The surface this binder covers is a stretch of β-sheet, rich in aromatic and aliphatic side chains and bordered by loops, on a VOC domain-containing protein from Jiangella. The binder is a three-helix miniprotein of 66 residues. Its third helix lies along the sheet, while the first two mainly meet the loops at the edges.

Target: MPGSPAKLNASMLPSPPRIGRAVGFRHGPTQAPGTDRRRTPPAQPPGHRPGRGVRSAWGVMVMLTDYPVYATIATGDLERARAFYEGTLGFSPEMEDAAGGIMYRSGATRFLLYPSEFAGGPPQTVATWVVDDADAAVDELTGKGVTFEQYDLPGLKTDERGIAELGPFRGAWFKDPDGNILNVGTGPAS

Starting binder: SENDKKASELLAIAIQLLKEGNVKDVKKIHEEFVKYVKKAYSEFAFFLVKQLQNEIIGSFIVKGIQ

A model of the two together, with the target as the first chain:
Amino acid sequence: MPGSPAKLNASMLPSPPRIGRAVGFRHGPTQAPGTDRRRTPPAQPPGHRPGRGVRSAWGVMVMLTDYPVYATIATGDLERARAFYEGTLGFSPEMEDAAGGIMYRSGATRFLLYPSEFAGGPPQTVATWVVDDADAAVDELTGKGVTFEQYDLPGLKTDERGIAELGPFRGAWFKDPDGNILNVGTGPAS
Amino acid sequence: SENDKKASELLAIAIQLLKEGNVKDVKKIHEEFVKYVKKAYSEFAFFLVKQLQNEIIGSFIVKGIQ
Repeated sequence: MPGSPAKLNASMLPSPPRIGRAVGFRHGPTQAPGTDRRRTPPAQPPGHRPGRGVRSAWGVMVMLTDYPVYATIATGDLERARAFYEGTLGFSPEMEDAAGGIMYRSGATRFLLYPSEFAGGPPQTVATWVVDDADAAVDELTGKGVTFEQYDLPGLKTDERGIAELGPFRGAWFKDPDGNILNVGTGPAS
Repeated sequence: SENDKKASELLAIAIQLLKEGNVKDVKKIHEEFVKYVKKAYSEFAFFLVKQLQNEIIGSFIVKGIQ
């Protein structure tokens, strides 16, 4: 049996398809909600408090450090994972879905454990920051050099900024340097 | 709940259709799923959405279903 712990690495995984990758075109924008974003505050000196965001006079600024993160954890063996999360770590299921996903409470947040054939393999979305304004978050992160994924898949289509609307939620995906997929978007707890 | 329960059931159907590569039917089920997620508007429904999005990305991008 090939028991090498280094059998899979990022170079051995297929790259995500380039479906919807930005290619320099900016087509018609998605219609924005009726929120007025035209406020242009006068230039201000930096705030006097250490290291935390600037005043709201600069308009909306989104710092992910101000928002909760929700984990989504795939498993290839749900019963083994349940023995670990429930038996060893002490979590209790709060809700279970019909596809075997289990929502657990962890302090003031929740996380999902779900069965998936993709567990332990190619990158999965592992974390979502739930923000109040997904568009502002995406614009801020893009300005800091984040490249958002482009998807054009059944049930998951992004606009040119990488934002998808899915039911009442808006969100966008990006990768960390190791290829873990991360998400920023709106949710019911804002 | 009843909306959470229905969304949960539709999620399971959608995942099975993805496993089968049945793209046409997953589109139909996804439309219904979205309706019930909107009605539920709960943290549970939020996680149902994330679970389905992960299976969509995996199925089309990693597994390459058509």

The structures and all effects on binding are a prediction model's guesses, presumably reasonable but never measured. Each mutant is made from the incumbent, the best design so far, and compared with it. Residues numbered up to 66 below are the binder's, and those from 70 upward are the target's.

## S8M/I57M

S8M/I57M against the starting design is a tie in predicted binding. Met8, in helix 1, gives up the serine's hydrogen bond to the backbone of target Ala98 but lies against both Asp97 and Ala98. Met57, in helix 3, keeps the isoleucine's partners, Tyr151, Leu156 and Trp173, and also reaches Pro123. Small gains and losses may cancel, and the starting design stays.

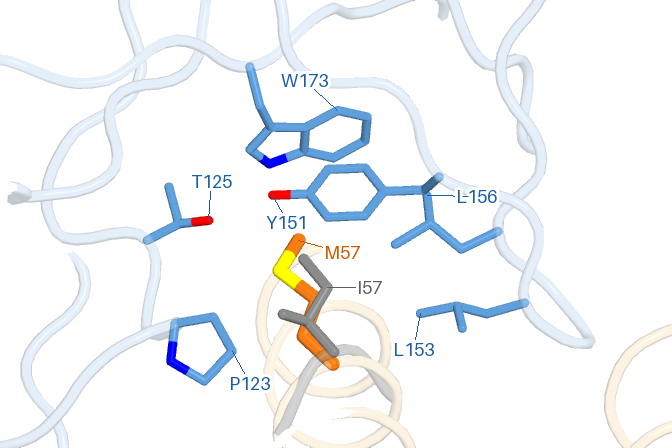
I57M, with the old side chain gray, the new one orange, and target residues including Pro123, Tyr151, Leu156 and Trp173 blue. In every panel, a dashed line is a polar contact in that particular model; some don't hold up in repeat predictions, and the text doesn't count them.

## Y41N/S59H

The binder bearing Y41N/S59H is predicted to engage the target far more tightly than the incumbent does. Tyr41, in the loop before helix 3, lies against target Pro168, Phe169 and Pro188, whereas the smaller asparagine keeps only Pro168. In helix 3, Ser59 hardly reaches target Phe118, but histidine rests against it. The gain could come from this meeting of rings, from relief of crowding at the loop, or both. Both substitutions are carried forward.

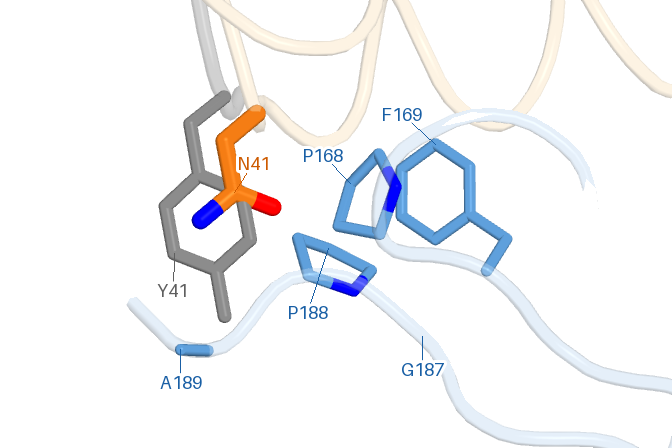
Y41N beside target Pro168, Phe169 and Pro188.

## E9P/I15V

When E9P/I15V is introduced into the incumbent, predicted binding weakens. These helix 1 positions only graze target Ala98 and Ala99, before and after, but nearby Ser8 loses its packing against Asp97. Proline lacks the amide hydrogen a helix needs, so a disturbed helix 1 is a plausible cause.

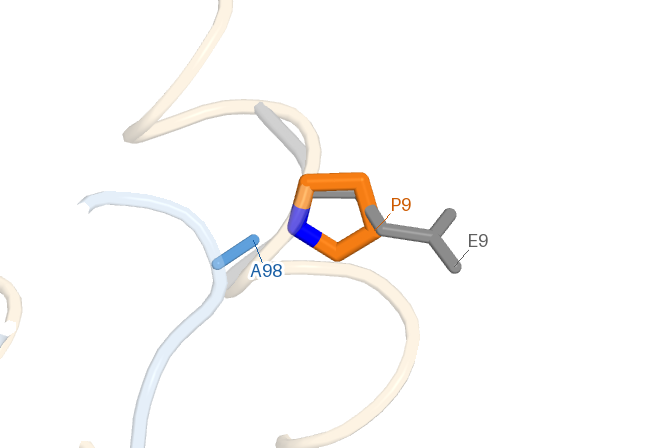
E9P beside target Ala98.

## K27F/F60W

K27F/F60W makes a worse binder in the prediction. Phe27, in helix 2, meets target Pro154 as the lysine does, and Trp60, in helix 3, keeps the phenylalanine's partners, Leu153 and Pro154. The added aromatic bulk finds nothing new on this loop, though the contacts do not really explain the loss.

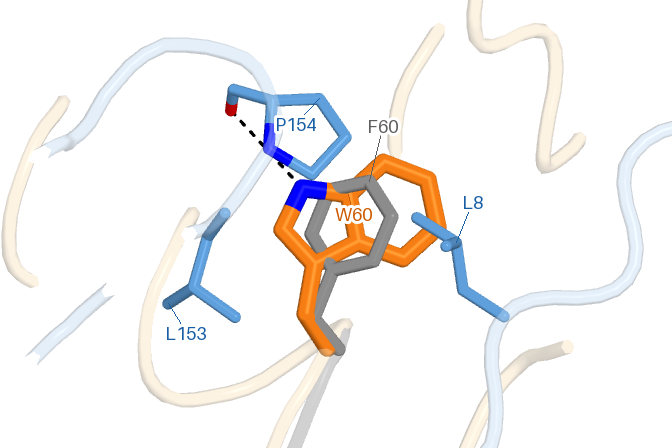
F60W beside target Leu153 and Pro154.

## A12L/K63L

On evaluation, A12L/K63L hurts computed binding badly. Leu12 faces the same target residues as the alanine, Ala98 and Ala99. Near the end of helix 3, Leu63 still touches Phe118 but cannot replace the lysine's salt bridge to Glu117. Losing that charge pair is a likely cost, and leucine may also be too bulky under helix 1.

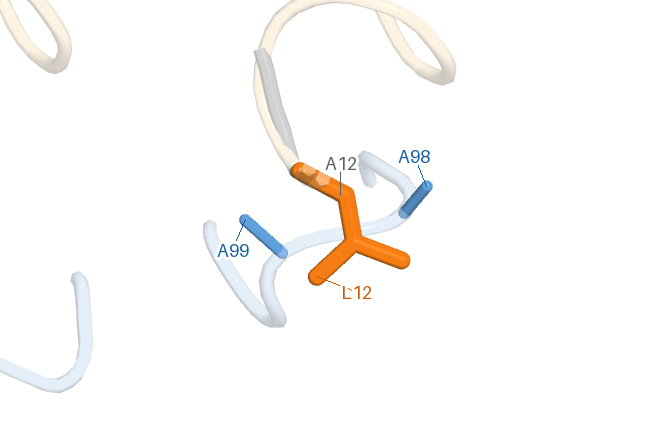
A12L beside target Ala98 and Ala99.

## N54D/I56K

Mutant N54D/I56K is predicted to be strongly affinity-lowering. In the incumbent, Asn54 hydrogen-bonds from the middle of helix 3 to target Tyr114 and Thr125, while Ile56 lies against Leu153 and Gly155. The mutant cannot be placed reliably, so its contacts are unknown. Aspartate removes the amide's donor group and lysine puts a charge against a nonpolar patch, and either could be costly.

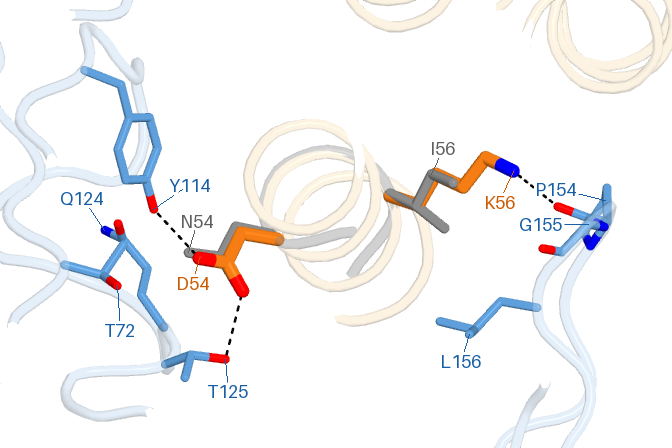
N54D/I56K among target Tyr114, Gln124, Thr125, Gly155 and Leu156.

## G58W/I65Y

Between G58W/I65Y and the incumbent, the predicted advantage lies heavily with the incumbent. Gly58 only brushes target Phe118, whereas tryptophan spreads over Phe118 and the loop from Gly121 to Gln124. Position 65, in the tail, makes no lasting contact either way. Meanwhile binder Val62 leaves Phe118, Lys63 loses its salt bridge, and Glu43 loses its hydrogen bond to Tyr70. The indole may be wedging helix 3 out of position.

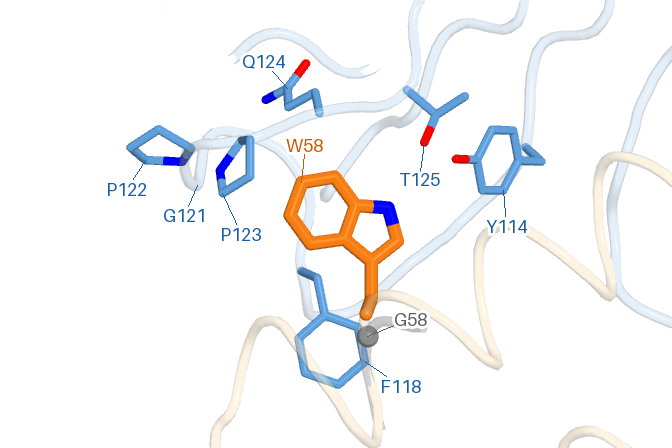
G58W beside target Phe118 and the loop from Gly121 to Thr125.

## Q51N/Q66N

With Q51N/Q66N, the binder is expected to hold the target far less tightly than the incumbent does. Gln51 reaches from helix 3 to Leu112 and Tyr114 on the target's sheet, while the terminal Gln66 has no stable partner. The mutant's placement is too uncertain to read. I suspect position 51, where asparagine, a methylene shorter, may fall short of the sheet.

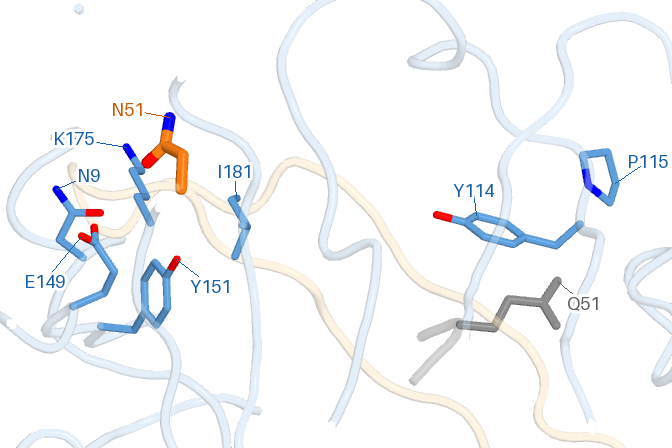
Q51N, laid onto the earlier design's pose, with target residues including Tyr114 and Pro115.

## A12P/I15L

Introducing A12P/I15L greatly weakens modelled binding. Pro12 still sits on target Ala98 and Ala99, and Leu15, like the isoleucine, only skims Ala99. These contacts do not account for the drop. Backbone strain from a proline inside helix 1 is a reasonable guess, as with E9P/I15V, although both mutants also alter position 15.

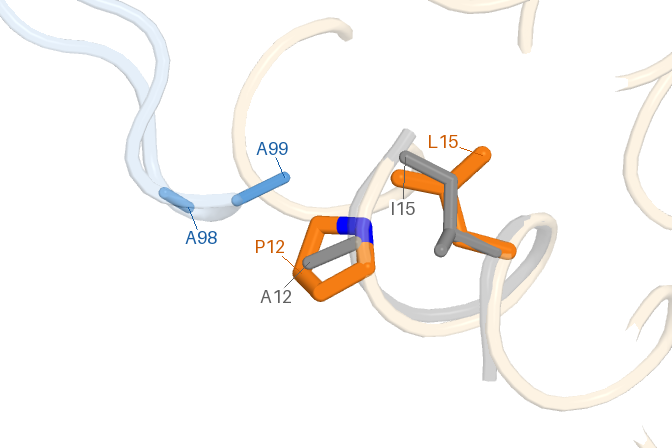
A12P/I15L beside target Ala98 and Ala99.

## K38R/E55A

K38R/E55A gives a worse predicted binder. In helix 2, Arg38 settles against target Gly167, which the lysine only grazes. In helix 3, Ala55 loses the glutamate's hydrogen bond to Ser116 and has no consistent contact left. That polar link is probably worth more than the arginine's added packing.

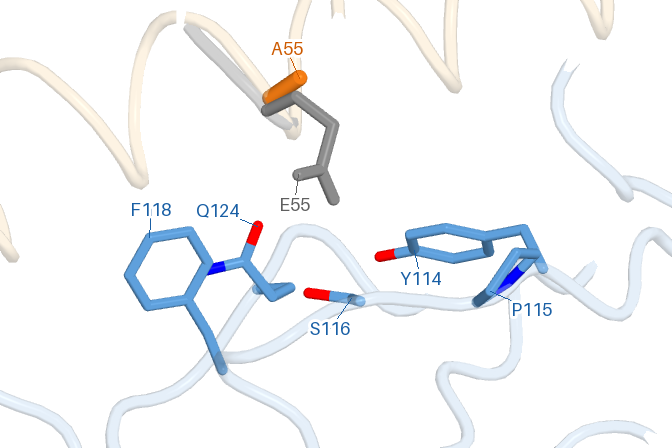
E55A near target Tyr114, Ser116 and Phe118.

## F47H/V49F

F47H/V49F turns out to hurt predicted binding severely. Phe47 sits on the target's sheet among Tyr70, Thr72, Met103, Arg110, Phe111 and Leu112, and the smaller, more polar histidine keeps only Met103, Phe111 and Leu112. Phe49 meets Leu166 and Phe169 just as valine does, but binder residues 23, 30 and 41 lose packing along that edge. Poorer coverage of the sheet and crowding at position 49 may both contribute.

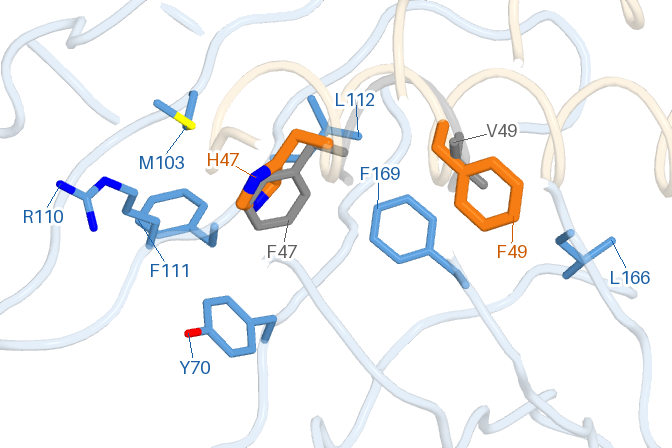
F47H/V49F among target Tyr70, Met103, Leu112, Leu166 and Phe169.

## Q51L/I56V

Mutant Q51L/I56V is computed to lower affinity sharply. Leucine removes the amide that Gln51 holds beside target Leu112 and Tyr114, and valine shortens the side chain facing Leu153 and Gly155. No trustworthy arrangement of the complex emerges. Both positions have now figured in different large losses, which suggests a need for exact fit, though neither has been changed alone.

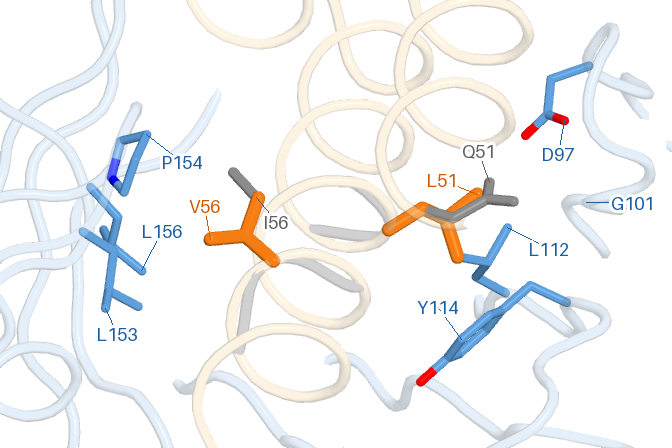
Q51L/I56V, laid onto the earlier design's pose, near target Leu112, Tyr114, Leu153 and Leu156.

## F47M/G58A

Set against F47M/G58A, the incumbent has a large predicted advantage. Met47 retains only target Met103 and Leu112 from the ring's broad footprint. Ala58 gains contact with Phe118, while binder Asn54 trades a hydrogen bond to Thr125 for one to Thr72. A flexible thioether seems a poor replacement for a flat ring, and even a methyl at position 58 may shift the helix.

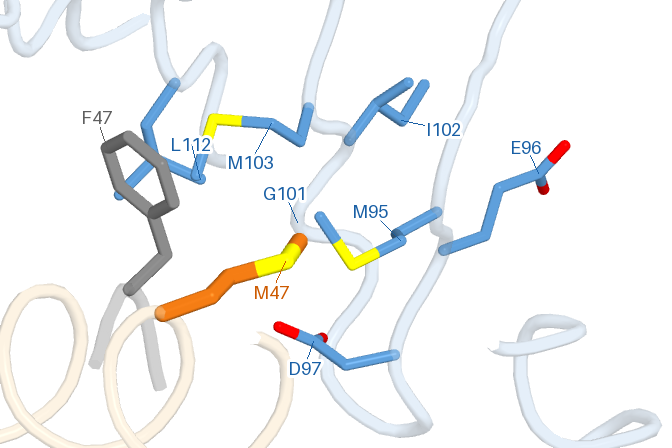
F47M near target Met95, Asp97, Met103 and Leu112.

## H30F/V62Y

The binder bearing H30F/V62Y is predicted to engage the target more tightly than the incumbent does. In helix 2, Phe30 gives up the histidine's hydrogen bond to the backbone of target Gly155 and its contact with Leu166, and lies on Pro154 and Gly155. Tyr62 keeps the valine's partners, Phe118 and Pro122, and extends to Pro123, hydrogen-bonding to its backbone. Aromatic rings stack well on prolines, which may help at either site. Both substitutions join the incumbent.

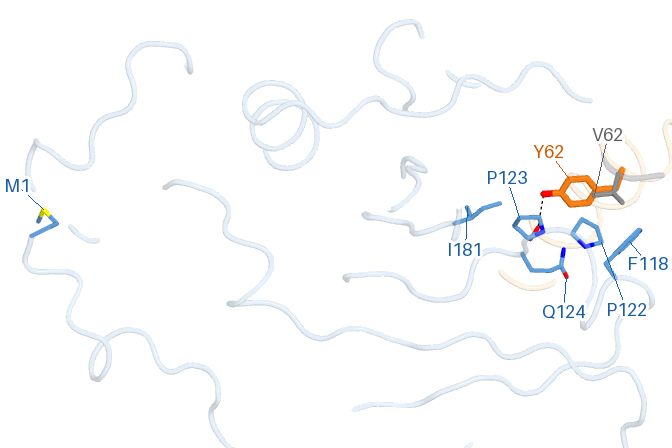
V62Y beside target Phe118, Pro122, Pro123 and Gln124.

## F44P/Y62V

When F44P/Y62V goes into the new incumbent, predicted binding is much weakened. Phe44, near the start of helix 3, covers target Met95, Glu96 and Asp97, but proline reaches only Met95, and neighbouring Phe46 and Phe47 each lose some contact with the sheet. Returning to Val62 forfeits the packing and hydrogen bond at Pro123. Since valine serves in the earlier incumbents, the proline probably bears part of the blame.

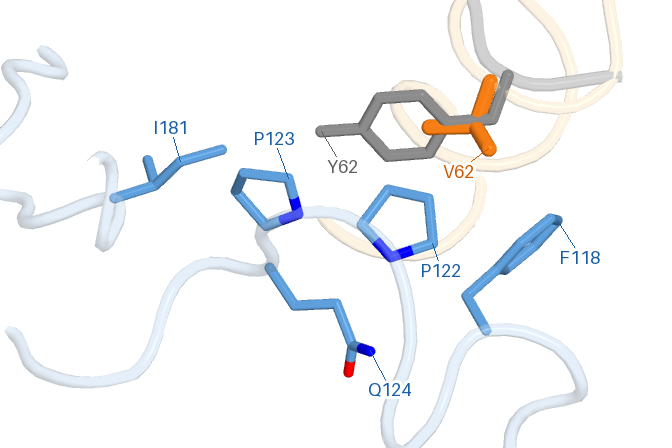
Y62V beside target Phe118, Pro122 and Pro123.

## K50E/E55R

K50E/E55R is modelled as a far worse binder. Both substitutions reverse a charge on helix 3, where Lys50 hydrogen-bonds to target Asn183 and Glu55 to Ser116. The mutant has no dependable pose to inspect. Glutamate cannot donate a hydrogen bond as lysine does, nor can arginine accept one as glutamate does, so both links are plausibly disrupted.

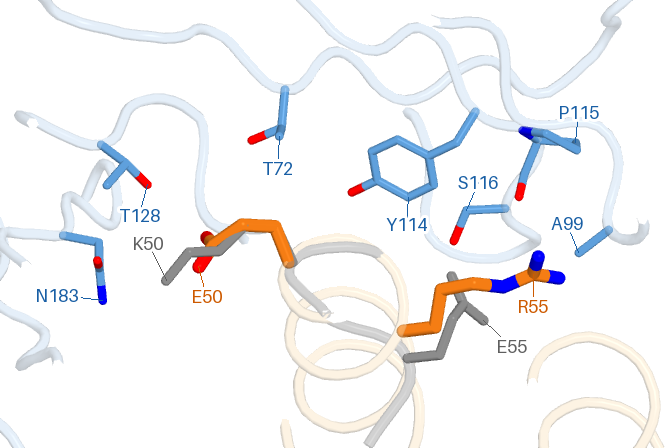
K50E/E55R, laid onto the earlier design's pose, near target Tyr114, Ser116, Thr128 and Asn183.

## F47A/N54R

Once evaluated, F47A/N54R proves very damaging to predicted binding. Ala47 scarcely reaches target Tyr70, Met103 and Leu112, vacating the ring's site. Arg54 still lies against Tyr114, Gln124 and Thr125 but makes none of the asparagine's hydrogen bonds. Helix 3 appears to lose a hydrophobic anchor and a polar one together, and the incumbent stays.

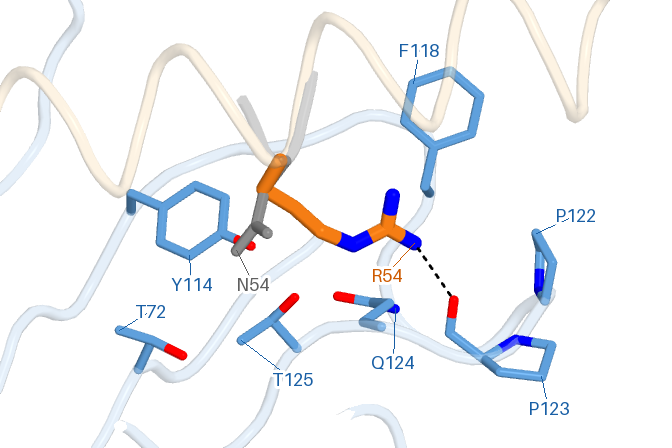
N54R among target Thr72, Tyr114, Gln124 and Thr125.

## The resulting design

The best design carries Y41N/S59H and H30F/V62Y. It is predicted to bind far better than the starting design, and its interface is modelled with confidence.

Final binder: SENDKKASELLAIAIQLLKEGNVKDVKKIFEEFVKYVKKANSEFAFFLVKQLQNEIIGHFIYKGIQ

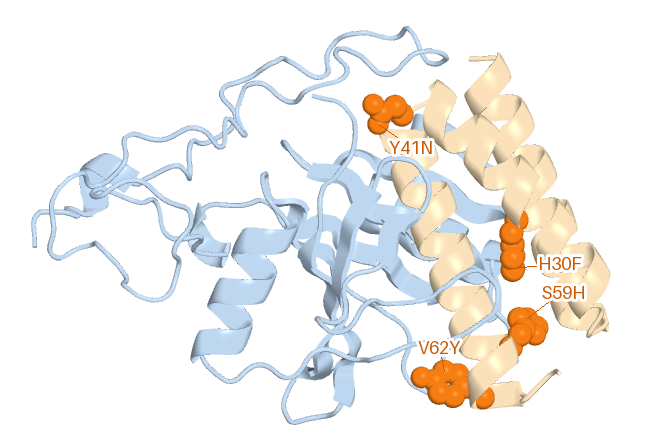
The whole final complex, with the target pale blue, the binder pale orange, and side chains that differ from the start as orange spheres.

## What the target wants

Because substitutions come in pairs, preferences at single positions are inferences. The predictions favor an interface carried by helix 3, with Phe44, Phe46 and Phe47 laying aromatic rings on the sheet. Further along, they favor keeping the polar pairings of Lys50 with target Asn183, Asn54 with Tyr114 and Thr125, Glu55 with Ser116, and Lys63 with Glu117. Glutamine at 51, isoleucine at 56 and glycine at 58 also look worth keeping, while 57 appears to accept either isoleucine or methionine.

At the edges, the predictions favor rings against the target's loops, with His59 on Phe118, Tyr62 on Pro122 and Pro123, and Phe30 on Pro154, together with a small polar asparagine at 41. They disfavor prolines in the helices, smaller side chains at 47, new or reversed charges in the middle of helix 3, and added bulk that displaces existing contacts.